The surface to be covered is made of two β-strands, a neighbouring helix and the loops around them, with a little of the N-terminal helix at one end. It mixes hydrophobic side chains with a few charged ones, and it belongs to adenosylmethionine decarboxylase from Hyphomicrobiales, an enzyme of polyamine synthesis. Every structure and every shift in binding described here comes from computation, with nothing measured at the bench.

The target sequence, which may be one domain of the protein, is: MNNARFLTDSRRIIKALRQASKDAHANLLAVHHHIFTPDGGVTAFALLAESHISIHTWPESSYAALDIFMCGACDPLACLPALTSALLPSRLVITRVMRGIASCEALALASD

The starting design, a minibinder of 69 residues, is: QIEIQINYSFFKPYLDGKDESFYKEFKELGDDKVTAKFYYDENNILTYEFDIKENGWKAFLEILKKELQ

Here is the predicted structure of the unmutated complex.
């Protein structure tokens, strides 16, 4: 199977964004995409109520970068099955970055 | 072959404790299907790495869906 064709398949990518949002129990507000010349790389962005998911593909390098930002009760790891099924990577690297932990705790304590 | 790097972050604290369970069953599949690593990278950022063989994809996805529900 030629999996590189999935990196230029914007409809498949958008479908995966919608399903990932659903799987994470996120409130999907909008999905936008753009297809770049000459290699057909796709940038797609799912706007969620307090969150987002972005995908950037580089078919010429057989590479995709995904950013999953979730707040509240949403589970960002729940996005992975739909997104990995859409792209079928041979190598998957997941980096967890905690943002605003001190700020979130201060905001929660101070949010009156 | 397709290499995907997924970065994720959240604004509010996320529940810990899923890190160990998240990757434990992947390691039990054996390296002939999926090689799984869990570590802090050179910038001290928590990183999961999966090298997924063609014959390991079905099992990988089944575990992934199970562990993240």
């Amino acid at each position: 199977m030629n999996n590189a064709r999935f990196l230029t398949d914007s409809r498949r990518i958008i479908k995966a964004l919608r399903q990932a949002s659903k799987d994470a129990h996120a409130n999907l507000l909008a999905v936008h995409h753009h297809i770049f010349t000459p290699d057909g790389g796709v940038t797609a962005f799912a706007l969620l109520a307090e969150s987002h998911i972005s995908i950037h593909t580089w078919p010429e390098s057989s590479y995709a970068a995904l950013d999953i930002f979730m707040c509240g009760a949403c589970d960002p790891l729940a996005c992975l099955p739909a997104l990995t099924s859409a792209l079928l990577p041979s190598r998957l690297v997941i980096t967890r970055v905690m943002r605003g932990i001190a700020s979130c705790e201060a905001l929660a304590l101070a949010s009156d | 072959q397709i290499e995907i790097q997924i970065n994720y972050s959240f604004f509010k604290p996320y529940l810990d404790g899923k890190d160990e369970s998240f990757y434990k069953e992947f390691k039990e599949l054996g390296d002939d299907k999926v090689t799984a690593k869990f570590y802090y990278d050179e910038n001290n950022i928590l990183t999961y790495e999966f090298d997924i063989k063609e014959n390991g994809w079905k099992a990988f996805l089944e575990i992934l869906k199970k562990e993240l529900q």

Each step makes one or more swaps in the baseline, meaning the best binder so far, and is judged against it. The starting design is the first baseline, and the model cannot place it on the target with any certainty.

The first step, Asp19Gln + Phe50Val, ranks worse. It removes a charge from the binder's first helix and shrinks an aromatic side chain in its fourth strand. Neither version has a dependable placement, so there are no contacts to explain the drop, and this step alone cannot divide the blame. Both swaps are discarded.

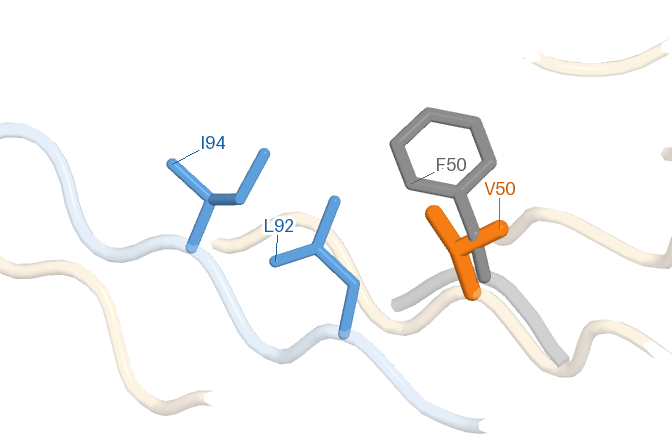
Phe50Val near target Leu92 and Ile94, with the old side chain in gray, the new one in orange and the target's residues in blue. The close-ups each come from a single predicted structure, whose polar contacts are dashed; the discussion ignores those that don't recur across predictions.

Gln5Glu, in the binder's first strand, leaves the ranking essentially unchanged. Glutamate has nearly the shape of glutamine but carries a negative charge. Adding that charge does not settle the binder onto the target, and Gln5 stays.

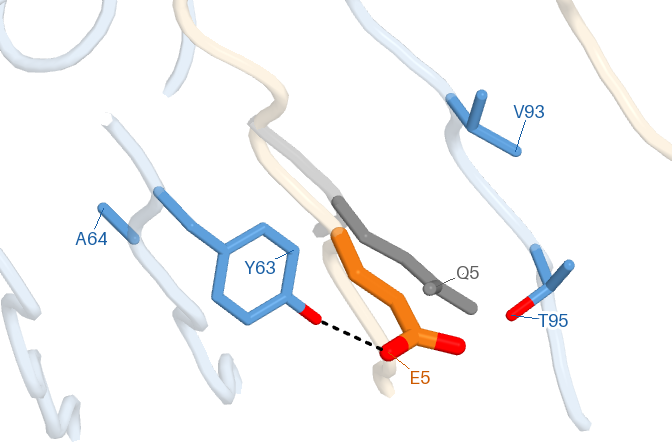
Gln5Glu with target Tyr63, Ala64, Val93 and Thr95.

With Ile52Ala, the design scores below the baseline. A branched hydrophobic side chain in the fourth strand is cut to a methyl group. That could cost the binder some packing or strand stability, but the placement is too uncertain to say, and the swap is dropped.

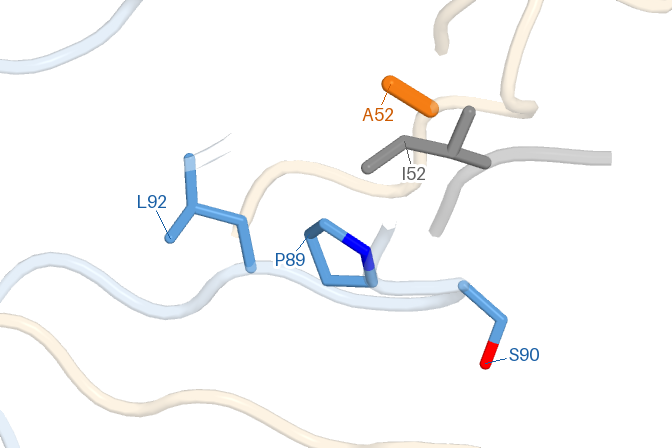
Ile52Ala with target Pro89, Ser90 and Leu92.

Ile6Gly is expected to hurt. Again no contacts can be trusted. Glycine has no side chain and a very flexible backbone, so it may weaken the first strand, where isoleucine is naturally comfortable. The baseline keeps Ile6.

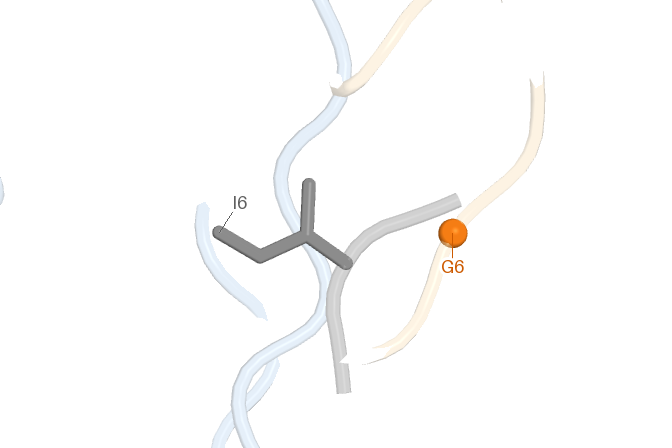
Ile6Gly, with the old binder laid onto the new pose and no target residue near enough to draw.

Ile6Asn + Trp57Val scores level with the baseline and is not kept. Large hydrophobic side chains leave both the first strand and the second helix, so the drop with glycine cannot simply reflect a need for hydrophobic bulk at position 6, unless these two swaps offset each other. The binder still has no definite placement, and a tie between two such designs says little about either position.

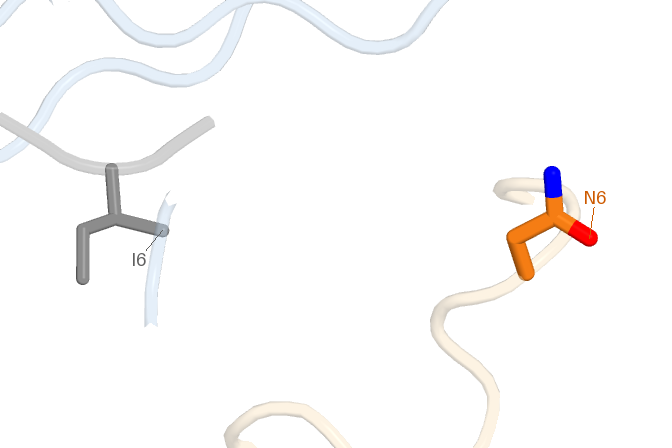
Ile6Asn, with the old binder superimposed on the new pose and no target residue close enough to show.

Tyr14Lys + Asp19Gln makes no real difference to predicted binding. The swaps, in a loop and the first helix, make the binder more positive without fixing its position, and neither is retained. Since Asp19Gln is tolerated here, Phe50Val becomes the likelier cause of the drop in the first step.

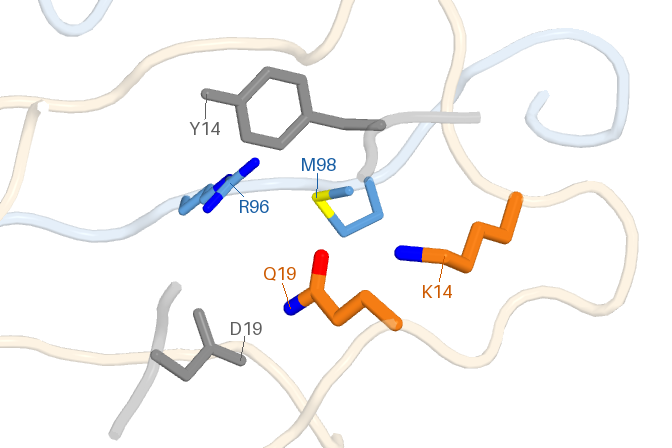
Tyr14Lys + Asp19Gln with target Arg96 and Met98, the old binder overlaid on the new pose.

Phe50Asp makes the design less likely to bind, by the model, and is rejected. There are still no reliable contacts to consult. However, both designs that lose Phe50 have fallen back, which suggests that the fourth strand benefits from a large hydrophobic residue here.

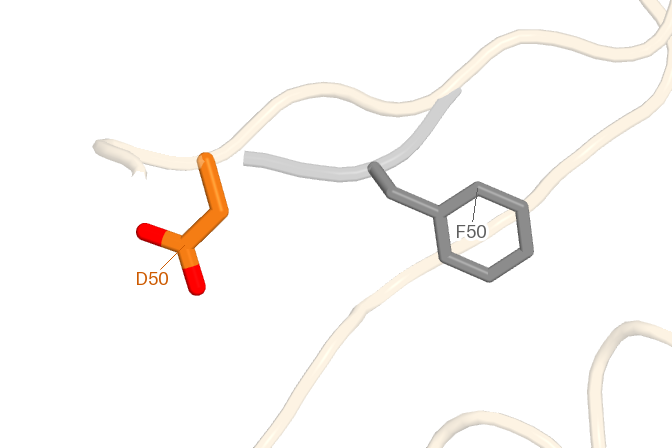
Phe50Asp, with the old binder laid onto the new pose and no target residue within drawing range.

Asn7Asp ranks alongside the baseline. This turns an amide in the first strand into an acid of similar size, and the model remains unsure where the binder belongs. Asn7 is left in place.

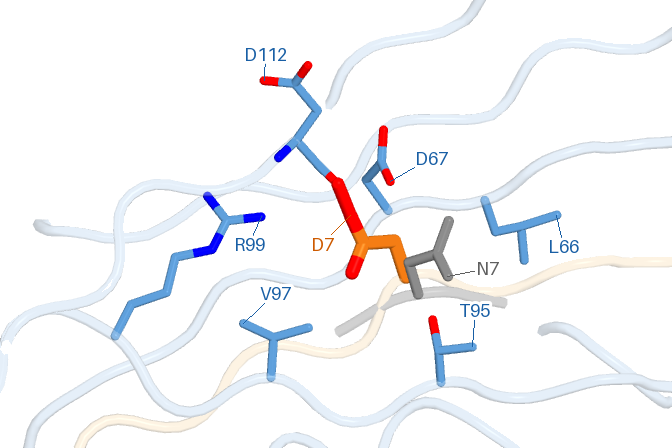
Asn7Asp with target Leu66, Asp67, Thr95, Val97, Arg99 and Asp112.

Glu3Tyr is expected neither to help nor to hurt. Tyrosine suits β-strands and offers a broad ring for packing, yet putting it near the start of the first strand yields no settled interface. The baseline keeps Glu3.

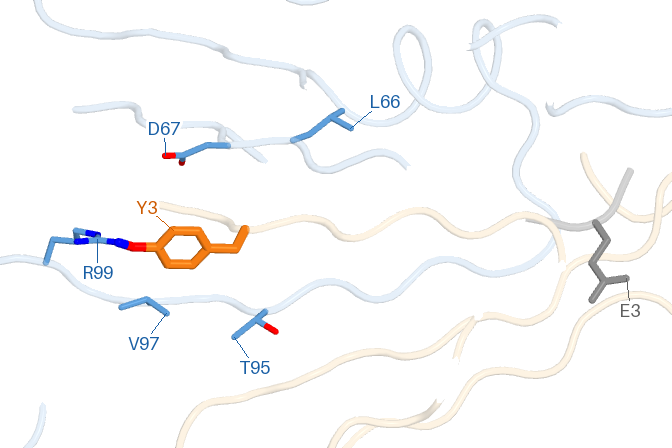
Glu3Tyr with target Leu66, Asp67, Thr95, Val97 and Arg99, the old binder superimposed on the new pose.

Tyr14Lys on its own leaves the prediction where it was. As when it was paired with Asp19Gln, exchanging the loop's aromatic ring for a positive charge does not anchor the binder. The starting design remains the baseline.

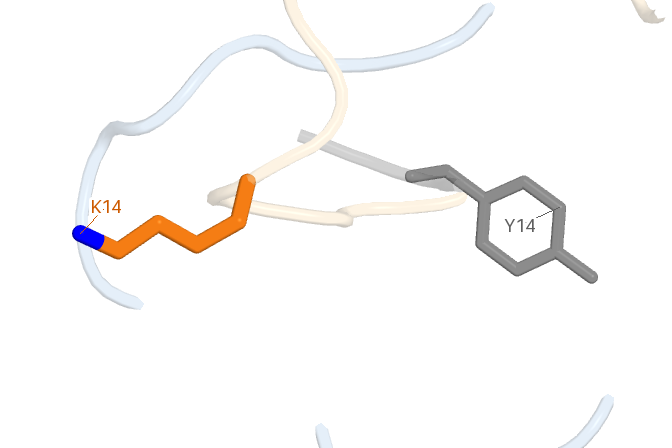
Tyr14Lys, with the old binder overlaid on the new pose and no target residue near enough to draw.

Gln5Thr ranks better and becomes the baseline. The model now places the binder with confidence. Thr5 lies against the target's Tyr63 and hydrogen-bonds to it, while its backbone pairs with that of target Ala64 and Leu66, as neighbouring strands do in a β-sheet. Threonine branches at its β-carbon, which favors an extended backbone, and it holds a hydroxyl close to the main chain. That combination plausibly supplies what the longer, more flexible glutamine and glutamate do not.

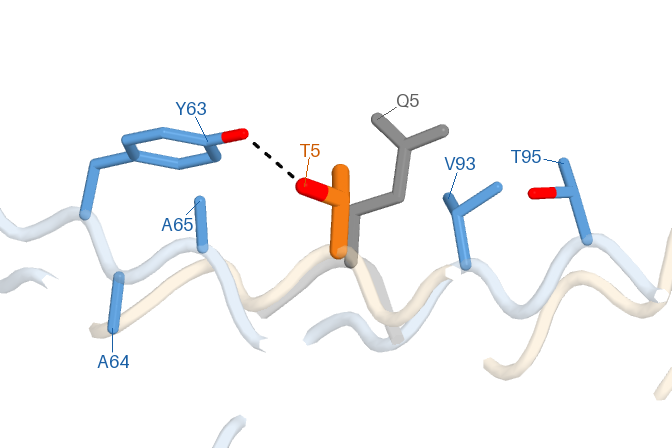
Gln5Thr with target Tyr63, Ala64, Ala65, Val93 and Thr95.

Gln1Gly + Ile4Leu is expected to help, and both swaps are carried forward. At the binder's tip, Gln1 rests on target Ser90, whereas Gly1 only grazes Ser62 and Ser90. In the first strand, Leu4 keeps isoleucine's contacts with target Leu87, Pro89 and Leu92 and its backbone bonds to Arg91 and Val93, and it also reaches Ala64 and Leu66. Leucine branches farther from the backbone, which may let it fill this hydrophobic pocket more fully, though the pair does not isolate that effect. Notice that positions 4 and 5 pair with different target strands, so the binder's first strand runs between the two.

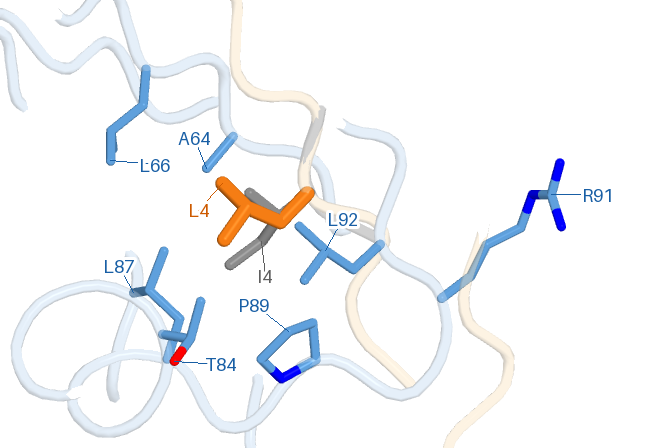
Ile4Leu with target Ala64, Leu66, Thr84, Leu87, Pro89, Arg91 and Leu92.

After Glu67Tyr, predicted binding is about the same. Glu67, in the binder's second helix, has no lasting contact with the target, while Tyr67 leans on target Leu77. Elsewhere, binder Asp19 gains a salt bridge to target Arg96, binder Leu64 takes over from Phe60 in touching target Thr84, and binder Leu68 trades target Leu77 for Asp23. The helix seems to rearrange its contacts without improving them overall, and the swap is not kept.

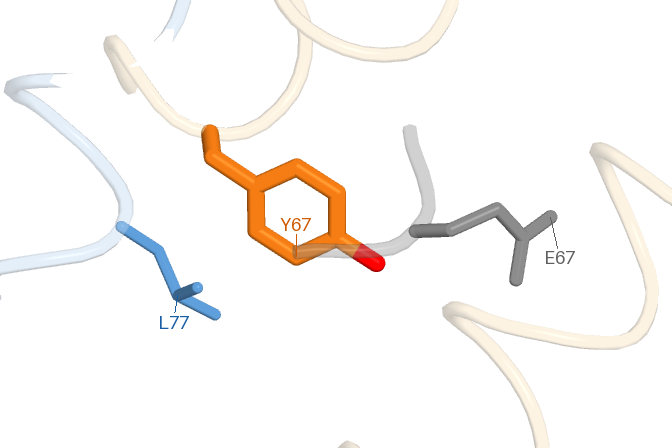
Glu67Tyr with target Leu77, the old binder laid onto the new pose.

Gly1Asn scores on a par with the baseline, so Gly1 stays. Asparagine restores the contact with target Ser90 that glutamine makes, with no evident benefit. This end of the chain appears to matter little, which points toward Leu4 as the more useful half of the earlier pair.

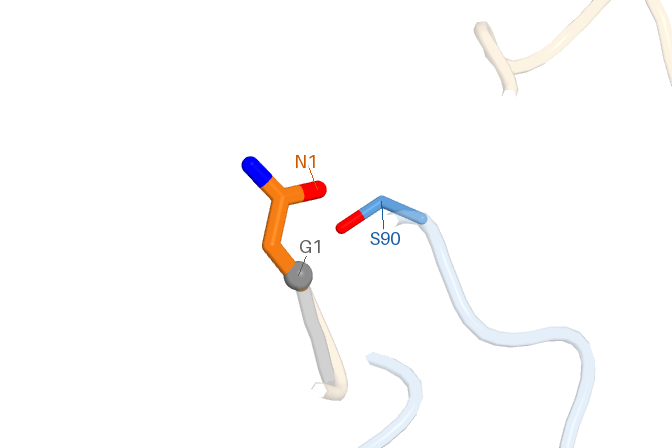
Gly1Asn with target Ser90.

Tyr8Ala makes the design more likely to bind, by the model, and joins the baseline. Tyr8, in the first strand, touches target Ile68, Pro76, Leu77, Ile94 and Arg96. Of these, Ala8 touches only Pro76, but the backbone bonds to target Thr95 and Val97 survive, and binder Leu15 gains a contact with target Met98. A likely reading is that the ring crowds the space between the target's helix and strands, and that a small, nonpolar side chain lets the binder's strand sit more easily. A residue that touches many neighbours does not necessarily fit well among them.

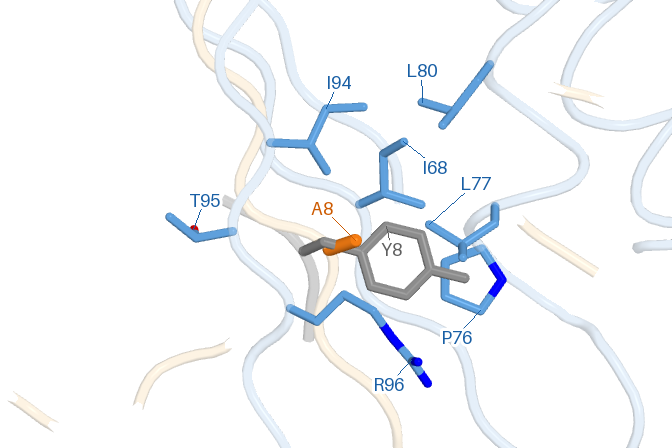
Tyr8Ala with target Ile68, Pro76, Leu77, Leu80, Ile94, Thr95 and Arg96.

Phe10Ser scores above the baseline and is adopted. Two residues along, on the same face of the strand, Phe10 lies against target Pro76 and Arg96. Ser10 gives up those contacts, touches target Met98, and preserves the backbone pairing with Val97 and Arg99. Next door, binder Ser9 exchanges target Phe69 for Val97, and binder Gln69 comes to rest on target Pro81. Here too, removing a ring may relieve crowding near Pro76 while leaving the sheet intact.

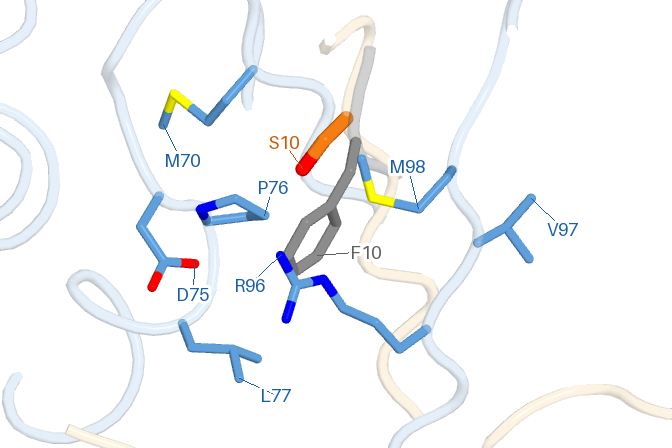
Phe10Ser with target Met70, Asp75, Pro76, Leu77, Arg96, Val97 and Met98.

Glu49His ranks far worse and is discarded. Glu49, in the fourth strand, forms a salt bridge with target Arg91 and touches Val93. Histidine touches both, but it has no negative charge to offer the arginine. Other contacts shift too: binder Asn7 loses its hydrogen bond to target Thr95, and binder Lys12 and Trp57 leave target Met98 and Ser85, respectively. New contacts from binder Tyr48, Lys65 and Leu68 do not compensate. The size of the drop suggests that the charge pair helps hold the wider interface in position.

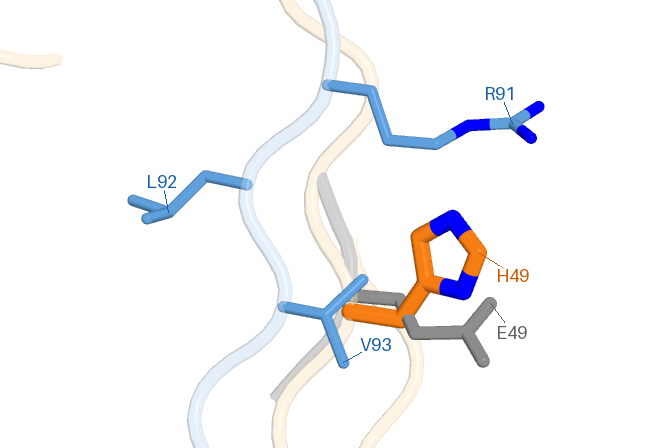
Glu49His with target Arg91, Leu92 and Val93.

Ala8Asp is expected to hurt badly, and Ala8 stays. Aspartate keeps the contact with target Pro76 and the backbone bonds to Thr95 and Val97, and even adds a salt bridge to Arg96. However, binder Ser9 loses its backbone bond to target Met70 and its contact with Val97, and binder Lys12 parts from target Met98, while binder Glu54, Leu61 and Lys65 pick up contacts elsewhere. Stripping water from a carboxylate in tight, largely hydrophobic surroundings probably costs more than the salt bridge returns, and aspartate is also a poor strand former. Taken with the tyrosine result, this suggests that position 8 should be both small and uncharged.

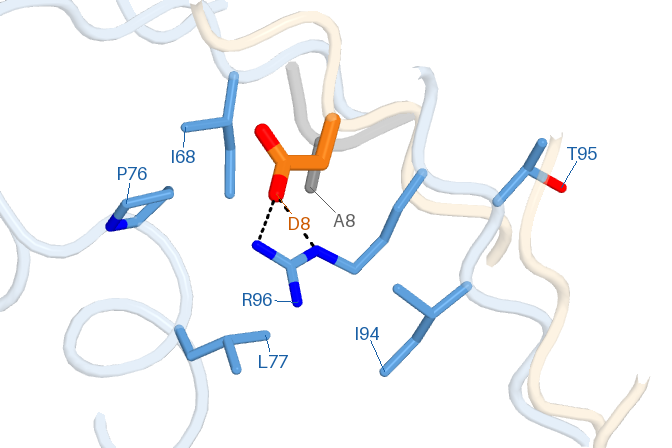
Ala8Asp with target Ile68, Pro76, Leu77, Ile94, Thr95 and Arg96.

Trp57Ile scores below the baseline and is not kept. From the binder's second helix, Trp57 spreads over target Thr84, Ser85, Leu88 and Pro89, where the target's helix turns into a loop. Isoleucine reaches only Thr84 and Leu88, and binder Leu61 replaces Gln69 against target Pro81. The broad indole ring seems to cover this patch better than a compact side chain can. The earlier tie involving Trp57Val is compatible with this, since that step included another swap and came before the binder had a settled interface to lose.

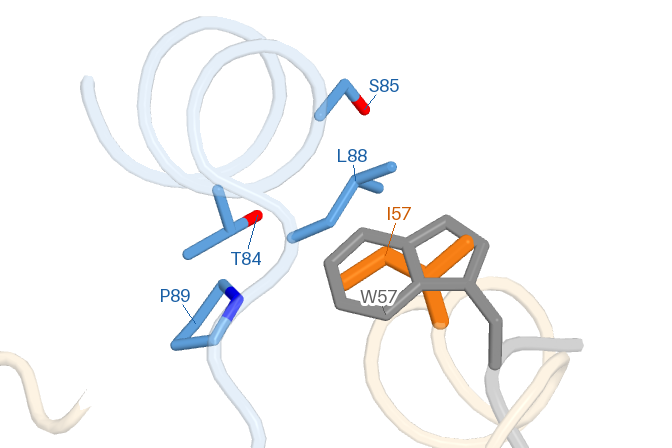
Trp57Ile with target Thr84, Ser85, Leu88 and Pro89.

The best design overall is the baseline reached with Phe10Ser, which carries Gln1Gly + Ile4Leu + Gln5Thr + Tyr8Ala + Phe10Ser. It ranks far better than the start, and the model is confident of its interface.

Its sequence is: GIELTINASSFKPYLDGKDESFYKEFKELGDDKVTAKFYYDENNILTYEFDIKENGWKAFLEILKKELQ

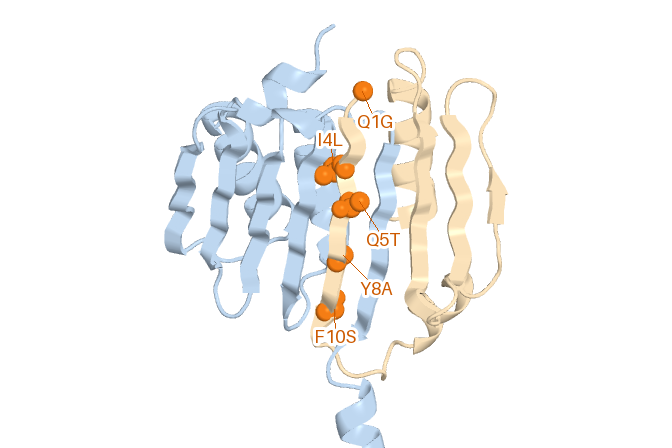
The whole final complex, with the target in pale blue, the binder in pale orange and the side chains that differ from the start as orange spheres.

The predictions favor a binder that completes the target's sheet. Its first strand, from position 2 to 11, pairs with target Ser62 to Met70 on one side and Ser90 to Arg99 on the other. Along it, the favored residues are a strand-friendly threonine at 5, bonding to target Tyr63, and leucine at 4, in the pocket lined by target Ala64, Leu66, Leu87, Pro89 and Leu92. In the final model, binder Ile6 extends that hydrophobic packing and binder Asn7 hydrogen-bonds to target Asp67 and Thr95. Near target Pro76, small side chains do best, with alanine at 8 and serine at 10.

The binder's fourth strand pairs with the other edge of the target's Ser90 to Arg96 stretch. There the predictions favor an acid at 49, facing target Arg91, and sizeable hydrophobic residues at 50 and 52, although those two were varied only before the binder had a settled placement. The second helix lies along the target's helix and does best with a broad aromatic at 57. The changes tried at positions 1 and 67 alone make little difference. What the predictions advise against is bulky rings at 8 and 10, a negative charge at 8 even with an arginine in reach, glycine at 6, and giving up the acid at 49 or the large side chains at 50, 52 and 57.